# Mutating a nanobody against a Streptomyces acyl-CoA thioesterase

The site on this Streptomyces acyl-CoA thioesterase posed a problem of mixed chemistry. Its strands and loops placed nonpolar side chains beside charged ones, so a binder had to cover greasy surface without leaving polar groups buried and unpaired. All structures and outcomes here were computed predictions, not laboratory measurements.

Target sequence: MNAFLHGVTVRWSDMNAYAIVGDAAIASYIEEACGALVMKLAHHAIPSSGPTPRLAYLTLRQHIDYHRPLHWQAEPLIISLRVLRIRPSAVELHALVDCADTPFAEAHVLSACWNTTRRRPHLIDSAQRAVLTDYLTHRGGTPLSQGSISTLHVTMTSPETHTPTSHPQNREPKDPGKSGAAAAIRSGDPF

Starting nanobody (VHH): QVQLVESGGGLVQPGGSLRLSCAASGITFSRSLAGWYRQAPGKQRELVARSFSSGNTFYADSVKGRFTISRDNDKSTVYLQMNSLKPEDTAVYYCNIRVYNLYRGSSQNSWGQGTQVTVSS

This is the structural model for those sequences.
């Protein structure tokens, strides 16, 4: 199994009053690693003799589980990315935020290839698809479900280590009991 | 069996240069984290430089601008080019190759035997 590995240094400004890295900062580390992968894809894009389309990889969905509070670290964090699935115009990624063999957070990311000029999805070309295939997970299933990833890390992220929020910021429940979240609504995803 | 063969250490005058090499066998080098640590007498081992597969690198503040880590995946080798050496760079330098196992939430660390670098006038 091949992972795309990116290093991120924890910045002093990322910490809250308790000297714990904030949840938004952790999301930014994941975004930075995804950006590095996108830059690698851009270097492998098929050249065009006409006007070059303005392509972007946009995050459509990100689900982050915070397993442990992250304190300042002298050594860089290791952000590991794996490709769970390659869609015609999108890629599903798994991200793990790790330091010293301790997972602090993980995420599932849906990233879409987007033509910014035409404002529509763009098919991932064969060269970029080949690069993404190098990181494709073959063990643990191709789609790797959230439960499967959680199972791989259960011994490292046991609830008795931390409360379900994992952050001393006293996060409120994220489900306000709102109705209307239906699977049919989610199928409106254009990818 | 993982084997790491380090070379390139030695005695050098202040301001001089050395290039350390660490050749790895028995692992898939292109999938590994490659780095250099050092340990001076009476001090704890510290990370000097690390190369990530994304292409970015890490350097300790004390060596930024003077040291450069590089890798050659075809030769399964990681290098540390050390320029403008100072007496405080005197230490045993260790190659570290880390294979990250996502299924178990752990990594396997392989260490070289260490190579002495001495910077003295």
């Amino acid at each position: 199994m091949n992972a795309f590995l990116h290093g991120v240094t924890v910045r002093w400004s990322d910490m809250n009053a308790y000297a714990i890295v904030g949840d938004a900062a952790i999301a930014s580390y994941i975004e930075e690693a995804c950006g590095a992968l996108v830059m690698k894809l851009a270097h492998h894009a098929i050249p065009s003799s006409g006007p070059t389309p303005r392509l972007a990889y946009l995050t459509l969905r990100q689900h982050i589980d915070y397993h442990r509070p992250l304190h300042w670290q002298a050594e860089p964090l290791i952000i590991s990315l794996r490709v769970l699935r390659i869609r015609p115009s999108a890629v599903e990624l798994h991200a793990l935020v790790d330091c010293a063999d301790t997972p602090f957070a993980e995420a599932h990311v849906l990233s879409a290839c987007w033509n910014t000029t035409r404002r529509r999805p763009h098919l991932i070309d064969s060269a970029q698809r080949a690069v993404l295939t190098d990181y494709l997970t073959h063990r643990g299933g191709t789609p790797l479900s959230q439960g499967s990833i959680s199972t791989l890390h259960v011994t490292m992220t046991s609830p008795e280590t931390h409360t379900p929020t994992s952050h001393p910021q006293n996060r409120e429940p994220k489900d306000p009991g709102k109705s209307g979240a239906a699977a049919a609504i989610r199928s409106g995803d254009p990818f | 069996q993982v084997q790491l063969v380090e070379s390139g250490g030695g005695l050098v005058q202040p301001g001089g240069s050395l290039r350390l090499s660490c050749a790895a066998s028995g692992i898939t080098f292109s999938r590994s984290l490659a780095g250099w640590y050092r340990q001076a007498p009476g001090k704890q081992r510290e990370l000097v430089a690390r190369s990530f597969s994304s292409g970015n690198t890490f350097y300790a503040d004390s060596v930024k601008g003077r040291f450069t880590i590089s890798r050659d995946n075809d030769k399964s080798t990681v290098y540390l080019q050390m320029n403008s050496l100072k007496p405080e760079d005197t230490a045993v330098y260790y190659c570290n190759i880390r294979v990250y196992n996502l299924y178990r939430g752990s990594s396997q660390n392989s260490w070289g035997q260490g190579t002495q670098v001495t910077v003295s006038s």

Residues were numbered sequentially along each chain, not by an antibody scheme. Each step was compared with the template, the best design up to that point. Mutations were always in the binder.

## Ser106 to Pro

Ser106, in CDR3, only grazed target Asp101. The model suggested that proline raised affinity, and this variant became the template. Pro106 made no steady target contact, but binder Arg104 gained a salt bridge with target Glu106, while binder Leu102 stopped packing against target Arg82. Proline restricts the backbone and may have favored a useful loop shape.

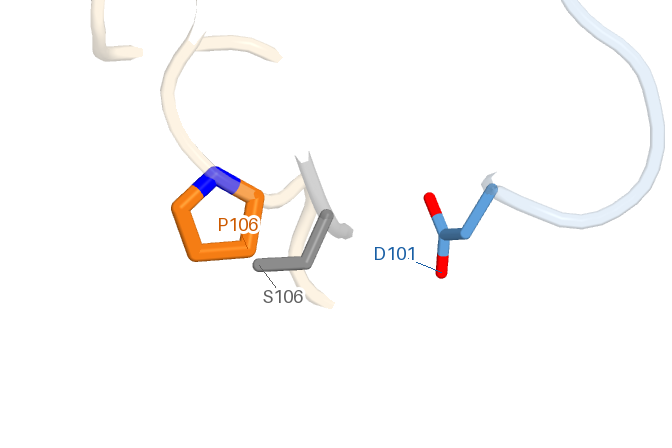
Ser106 to Pro near target Asp101, with the old side chain gray, the new one orange and target residues blue. In every panel, a dashed line is a polar contact in that particular model; the text follows the consensus of the predictions, so the two can differ.

## Ser107 to Gly

Ser107, in CDR3, hydrogen-bonded to target Asp101. With glycine in its place, predicted affinity fell, and the template was kept. Gly107 had no steady contact, although binder Tyr100 gained packing against target Asp98. The lost bond or glycine's added flexibility could have been responsible.

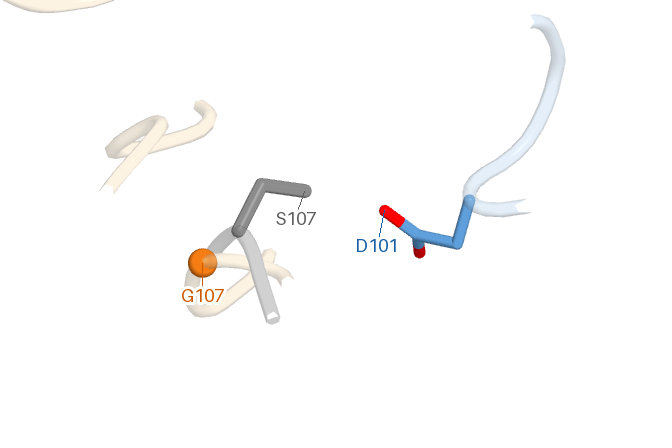
Ser107 to Gly beside target Asp101.

## Phe52 to Leu

Phe52, in CDR2, lay against target Leu5, His6, Gly7 and Pro76. Leucine gave a far worse predicted binder and was discarded. The model could not place this variant with confidence. A broad, flat ring probably covered this patch in a way that a smaller, branched side chain could not.

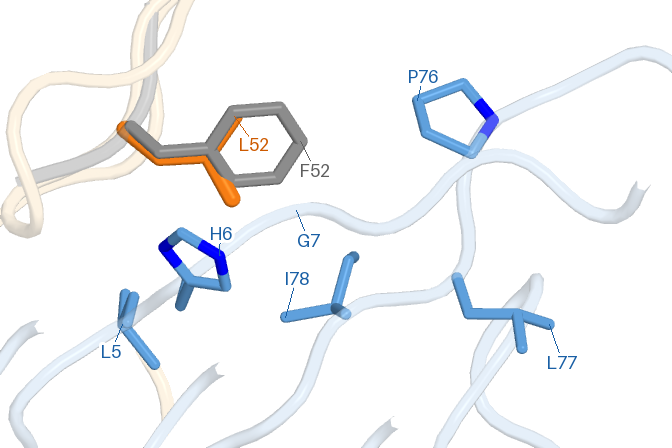
Phe52 to Leu, laid onto the template's pose, with target Leu5, His6, Gly7 and Pro76.

## Asn109 to Tyr

Asn109, in CDR3, made only glancing contact with target Asp101. There was reason to expect weaker binding with tyrosine, so the template stood. Tyr109 packed against Asp101, binder Leu102 regained packing with target Arg82, and the pose shifted. Accommodating the ring may have cost more than the added contact returned.

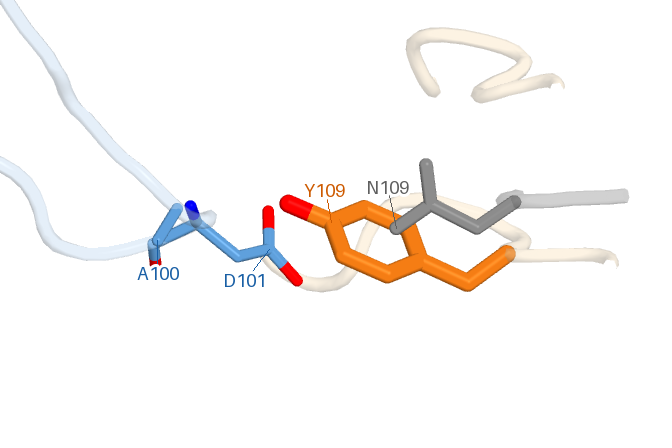
Asn109 to Tyr near target Ala100 and Asp101.

## Tyr100 to His

Tyr100, in CDR3, rested on target Leu5 and Ile78 and hydrogen-bonded to target Asp98. Introducing histidine lowered predicted affinity, and it was not retained. His100 kept those contacts and added a hydrogen bond to target Ser80. However, binder Arg104 lost its salt bridge, and binder Leu102 traded a backbone hydrogen bond with target Arg82 for packing. The smaller, more polar ring may have unsettled the rest of CDR3.

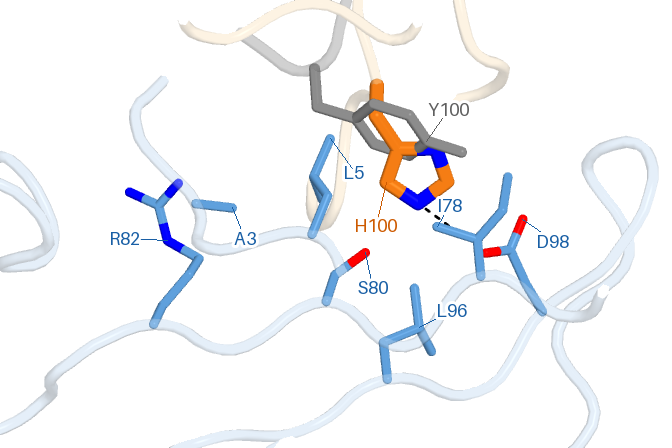
Tyr100 to His among target Leu5, Ile78, Ser80 and Asp98.

## Ser54 to Asp

Ser54, in CDR2, packed against target Phe4 and His6 and hydrogen-bonded to His6 and the Leu5 backbone, including a backbone-to-backbone link. The predicted outcome for aspartate was a large loss, leaving the template unchanged. Asp54 merely brushed these residues. Binder Ser53 lost its bonds to Leu5, and binder Asn56 its packing on His6. New contacts with target Glu75 and Asp101 did not compensate. A larger, charged group probably did not fit where the backbones met.

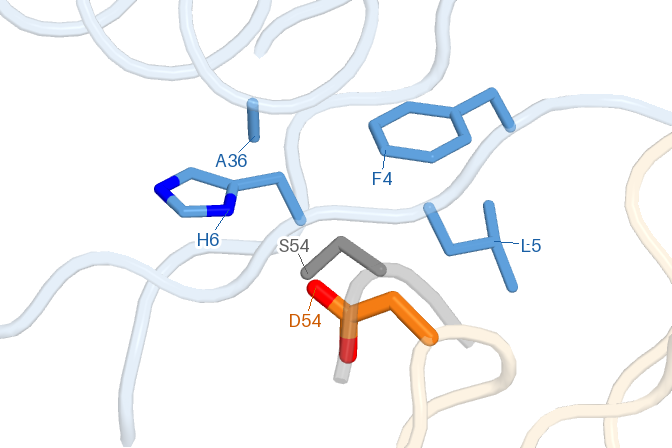
Ser54 to Asp beside target Phe4, Leu5 and His6.

## Ser54 to Gly and Asn56 to Gly

Ser54 held target Phe4 through His6, while Asn56, also in CDR2, packed on His6 and hydrogen-bonded to the Gly7 backbone. The model suggested that the paired glycines left affinity far lower, and they were dropped. No reliable pose emerged. Removing these side chains and loosening the loop could each have contributed, and neither mutation could be blamed alone.

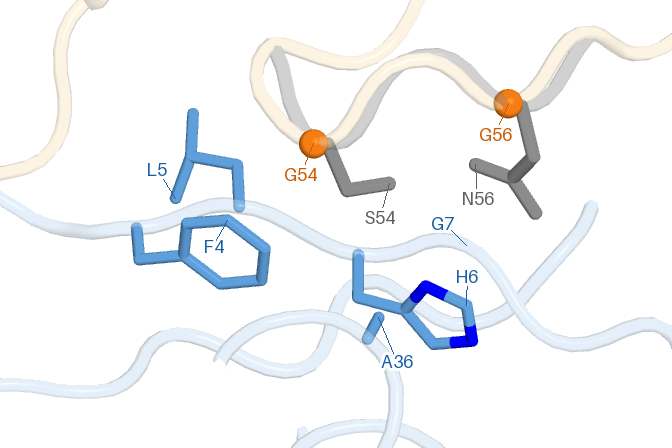
Ser54 to Gly and Asn56 to Gly along target Phe4, Leu5, His6 and Gly7.

## Phe58 to Leu

Phe58, in CDR2, packed against target Pro76. When leucine replaced it, predicted affinity fell sharply, and the template stayed. Leu58 touched target Gly7 and Val8 as well as Pro76, but the pose moved. Binder Phe52 left Pro76, framework Leu47 left target Glu75, and binder Arg104 lost its salt bridge, despite added CDR3 packing. Aromatic rings pack well against proline, and this one apparently also positioned its neighbors.

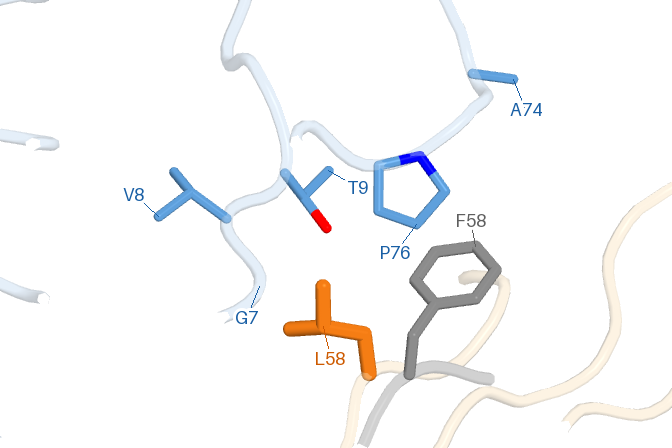
Phe58 to Leu near target Gly7, Val8 and Pro76.

## Arg31 to Asn and Leu102 to Asp

Arg31, in CDR1, packed against target Asn2, and Leu102, in CDR3, made a backbone hydrogen bond with target Arg82. Together the mutations gave a better predicted binder, which became the template. Asn31 still packed on Asn2, whereas Asp102 only skimmed Arg82 and formed no salt bridge. The contacts did not explain the gain, and neither mutation was tested alone.

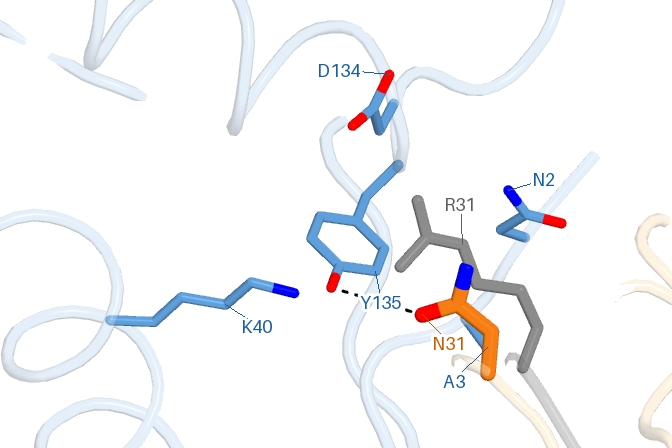
Arg31 to Asn near target Asn2 and Ala3.

## Phe52 to Leu in the updated template

Phe52 still covered target Leu5, His6, Gly7 and Pro76. There was reason to expect much weaker binding with leucine, which was set aside. Again no pose could be trusted, suggesting that the changes in CDR1 and CDR3 had not relieved the need for this ring.

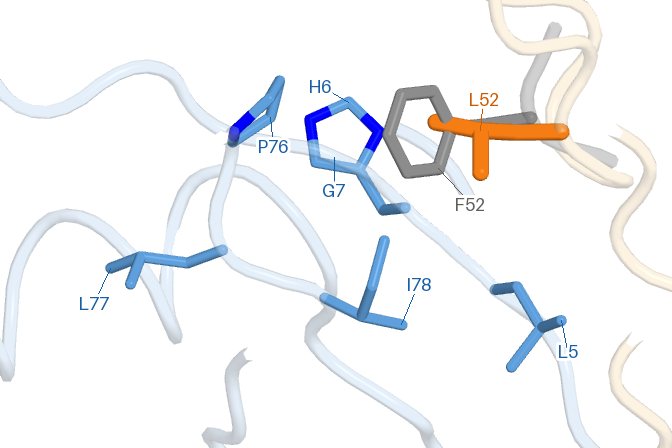
Phe52 to Leu with target Leu5, His6, Gly7 and Pro76.

## Phe58 to Leu in the updated template

Phe58 still rested on target Pro76. Introducing leucine greatly lowered predicted affinity, and the template was kept. Leu58 touched target Gly7 and Pro76, but binder Leu47 again lost Glu75 and binder Phe52 again lost Pro76. The repetition supported a role for Phe58 in organizing this cluster.

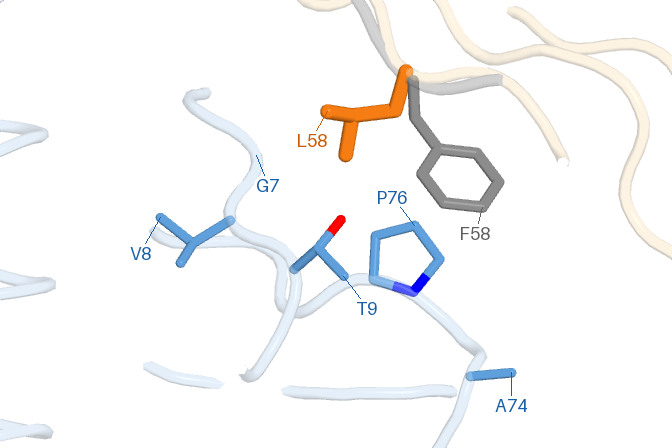
Phe58 to Leu beside target Gly7 and Pro76.

## Ser54 to Gln and Pro106 to Gly

Ser54 was hydrogen-bonded to target Leu5 and His6, while Pro106 lay at the fringe of target Asp101. The predicted outcome for the pair was a large loss, and neither was kept. Gln54 retained only packing on target Phe4, and Gly106 had no steady contact. Binder Ser53 and Asn56 lost the same contacts as with Asp54. Because glutamine is neutral, this hinted at crowding rather than charge alone, although removing the proline may also have mattered.

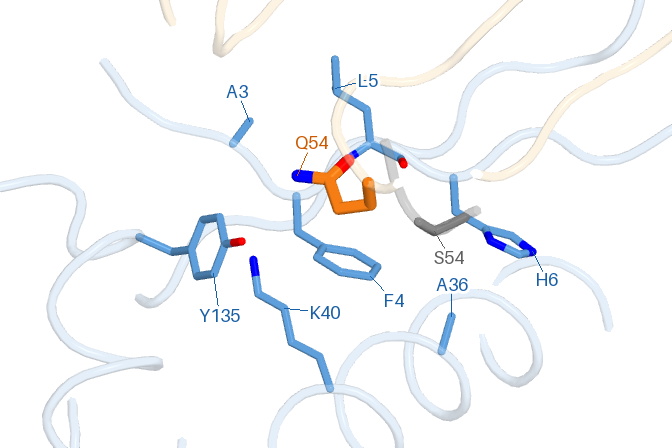
Ser54 to Gln near target Phe4, Leu5 and His6.

## Asn56 to Asp and Arg98 to Pro

Asn56 engaged target His6 and the Gly7 backbone, while Arg98, in CDR3, lightly touched target Ile78 and Ala100. The model suggested that these mutations left affinity far lower, so the template remained. Asp56 had no steady contact, and Pro98 packed on Ile78. Despite some new packing elsewhere, binder Arg50 lost its salt bridge with target Glu75, Phe52 left target Leu5, and Asn31 left target Asn2. Aspartate lacks asparagine's side-chain hydrogen-bond donor, and proline may have distorted CDR3, but their effects could not be separated.

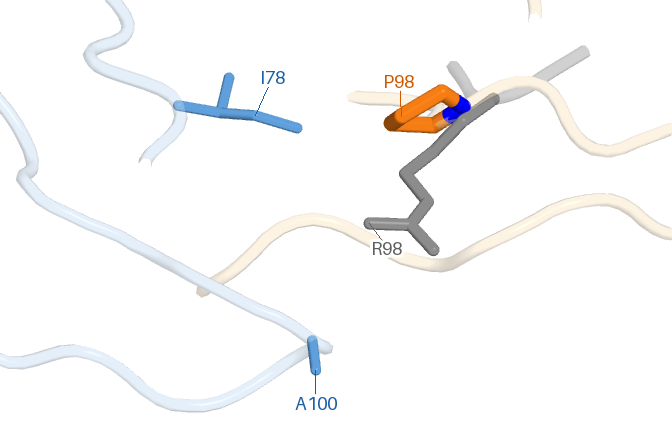
Arg98 to Pro near target Ile78 and Ala100.

## Ser107 to Asn

Ser107 hydrogen-bonded to target Asp101 through its backbone and side chain. With asparagine there, predicted affinity roughly held, and the template was unchanged. Asn107 made no steady contact, so these bonds appeared dispensable. The earlier loss with glycine may therefore have reflected flexibility, although the templates differed.

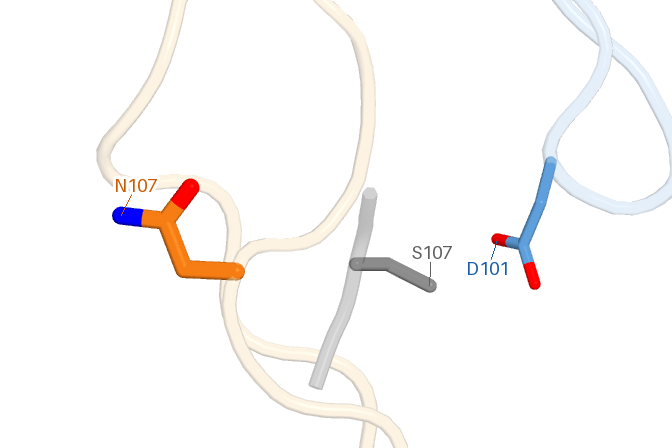
Ser107 to Asn beside target Asp101.

## Leu33 to Phe and Asn56 to Arg

Leu33, in CDR1, sat against target Leu5 and Ile78, and Asn56 against target His6 and Gly7. The combination gave a far worse predicted binder and was discarded. The model found no dependable placement. Either larger side chain could have crowded the interface.

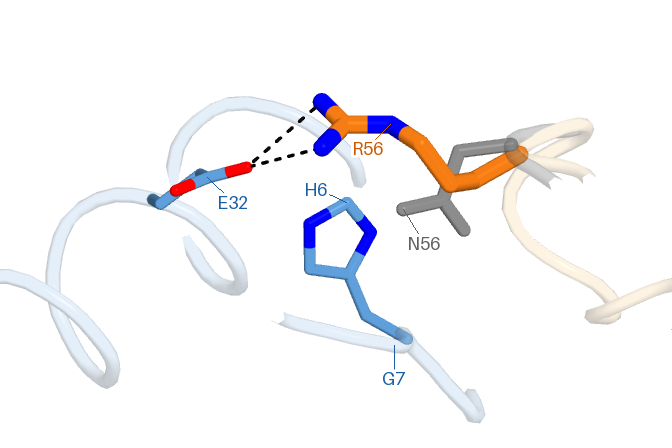
Asn56 to Arg near target His6 and Gly7.

## Ser53 to Thr

Ser53, in CDR2, hydrogen-bonded to the backbone of target Leu5 through its hydroxyl and its own backbone. There was reason to expect stronger binding with threonine, and it was carried forward. Thr53 kept these bonds, added one to the target Ala3 backbone and packed against Leu5. Binder Ser30 also gained a hydrogen bond to target Asn2. Threonine probably helped by preserving the hydroxyl while adding a methyl group beside a nonpolar residue.

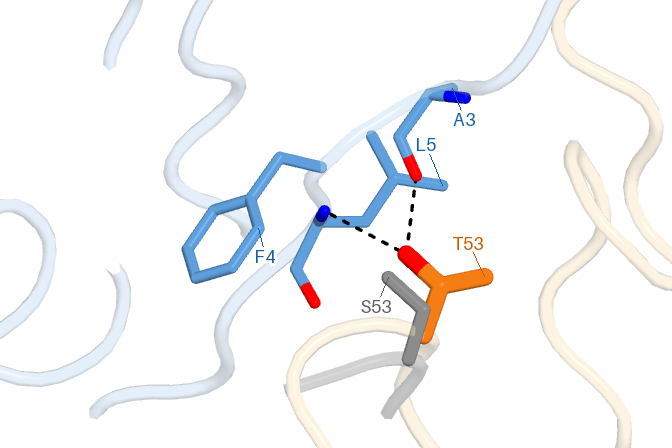
Ser53 to Thr beside target Ala3, Phe4 and Leu5.

## What the target wanted from a binder

The best design combined Arg31 to Asn, Ser53 to Thr, Leu102 to Asp and Ser106 to Pro. It was predicted to bind far better than the starting nanobody, with a confidently modelled interface.

Final sequence: QVQLVESGGGLVQPGGSLRLSCAASGITFSNSLAGWYRQAPGKQRELVARSFTSGNTFYADSVKGRFTISRDNDKSTVYLQMNSLKPEDTAVYYCNIRVYNDYRGPSQNSWGQGTQVTVSS

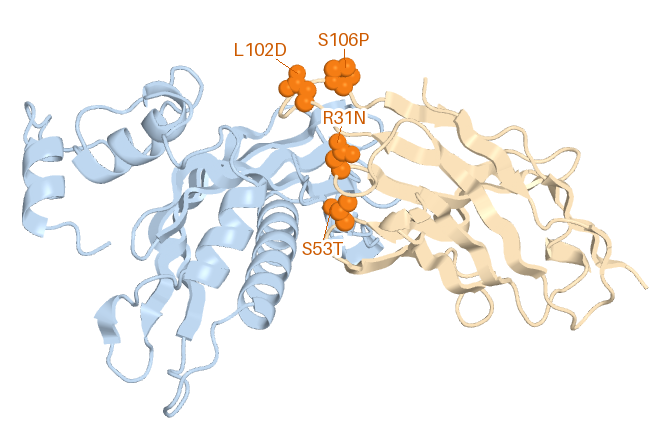
The final complex, with the target pale blue, the binder pale orange and the side chains that differ from the start as orange spheres.

The predictions favored a CDR2 fitted closely to the target's N-terminal segment, from Ala3 to Gly7. They preferred threonine at binder position 53, a small serine at 54 and phenylalanine at 52 and 58, around target Pro76. Asn56 also appeared worth keeping, though it was never mutated alone. Binder Leu33 and Tyr100 covered target Leu5 and Ile78, with tyrosine preferred to histidine.

Binder Arg50, Arg98 and Arg104 paired with target Glu75, Asp101 and Glu106, respectively, although none of these salt bridges was tested in isolation. In CDR3, the predictions favored proline at 106 and tolerated serine or asparagine at 107.

They disfavored leucine in place of the CDR2 rings, larger side chains at 54, glycine at 107 and tyrosine at 109. Added contacts did not improve predicted binding when they came with a shifted pose or cost neighboring residues their hold on the target.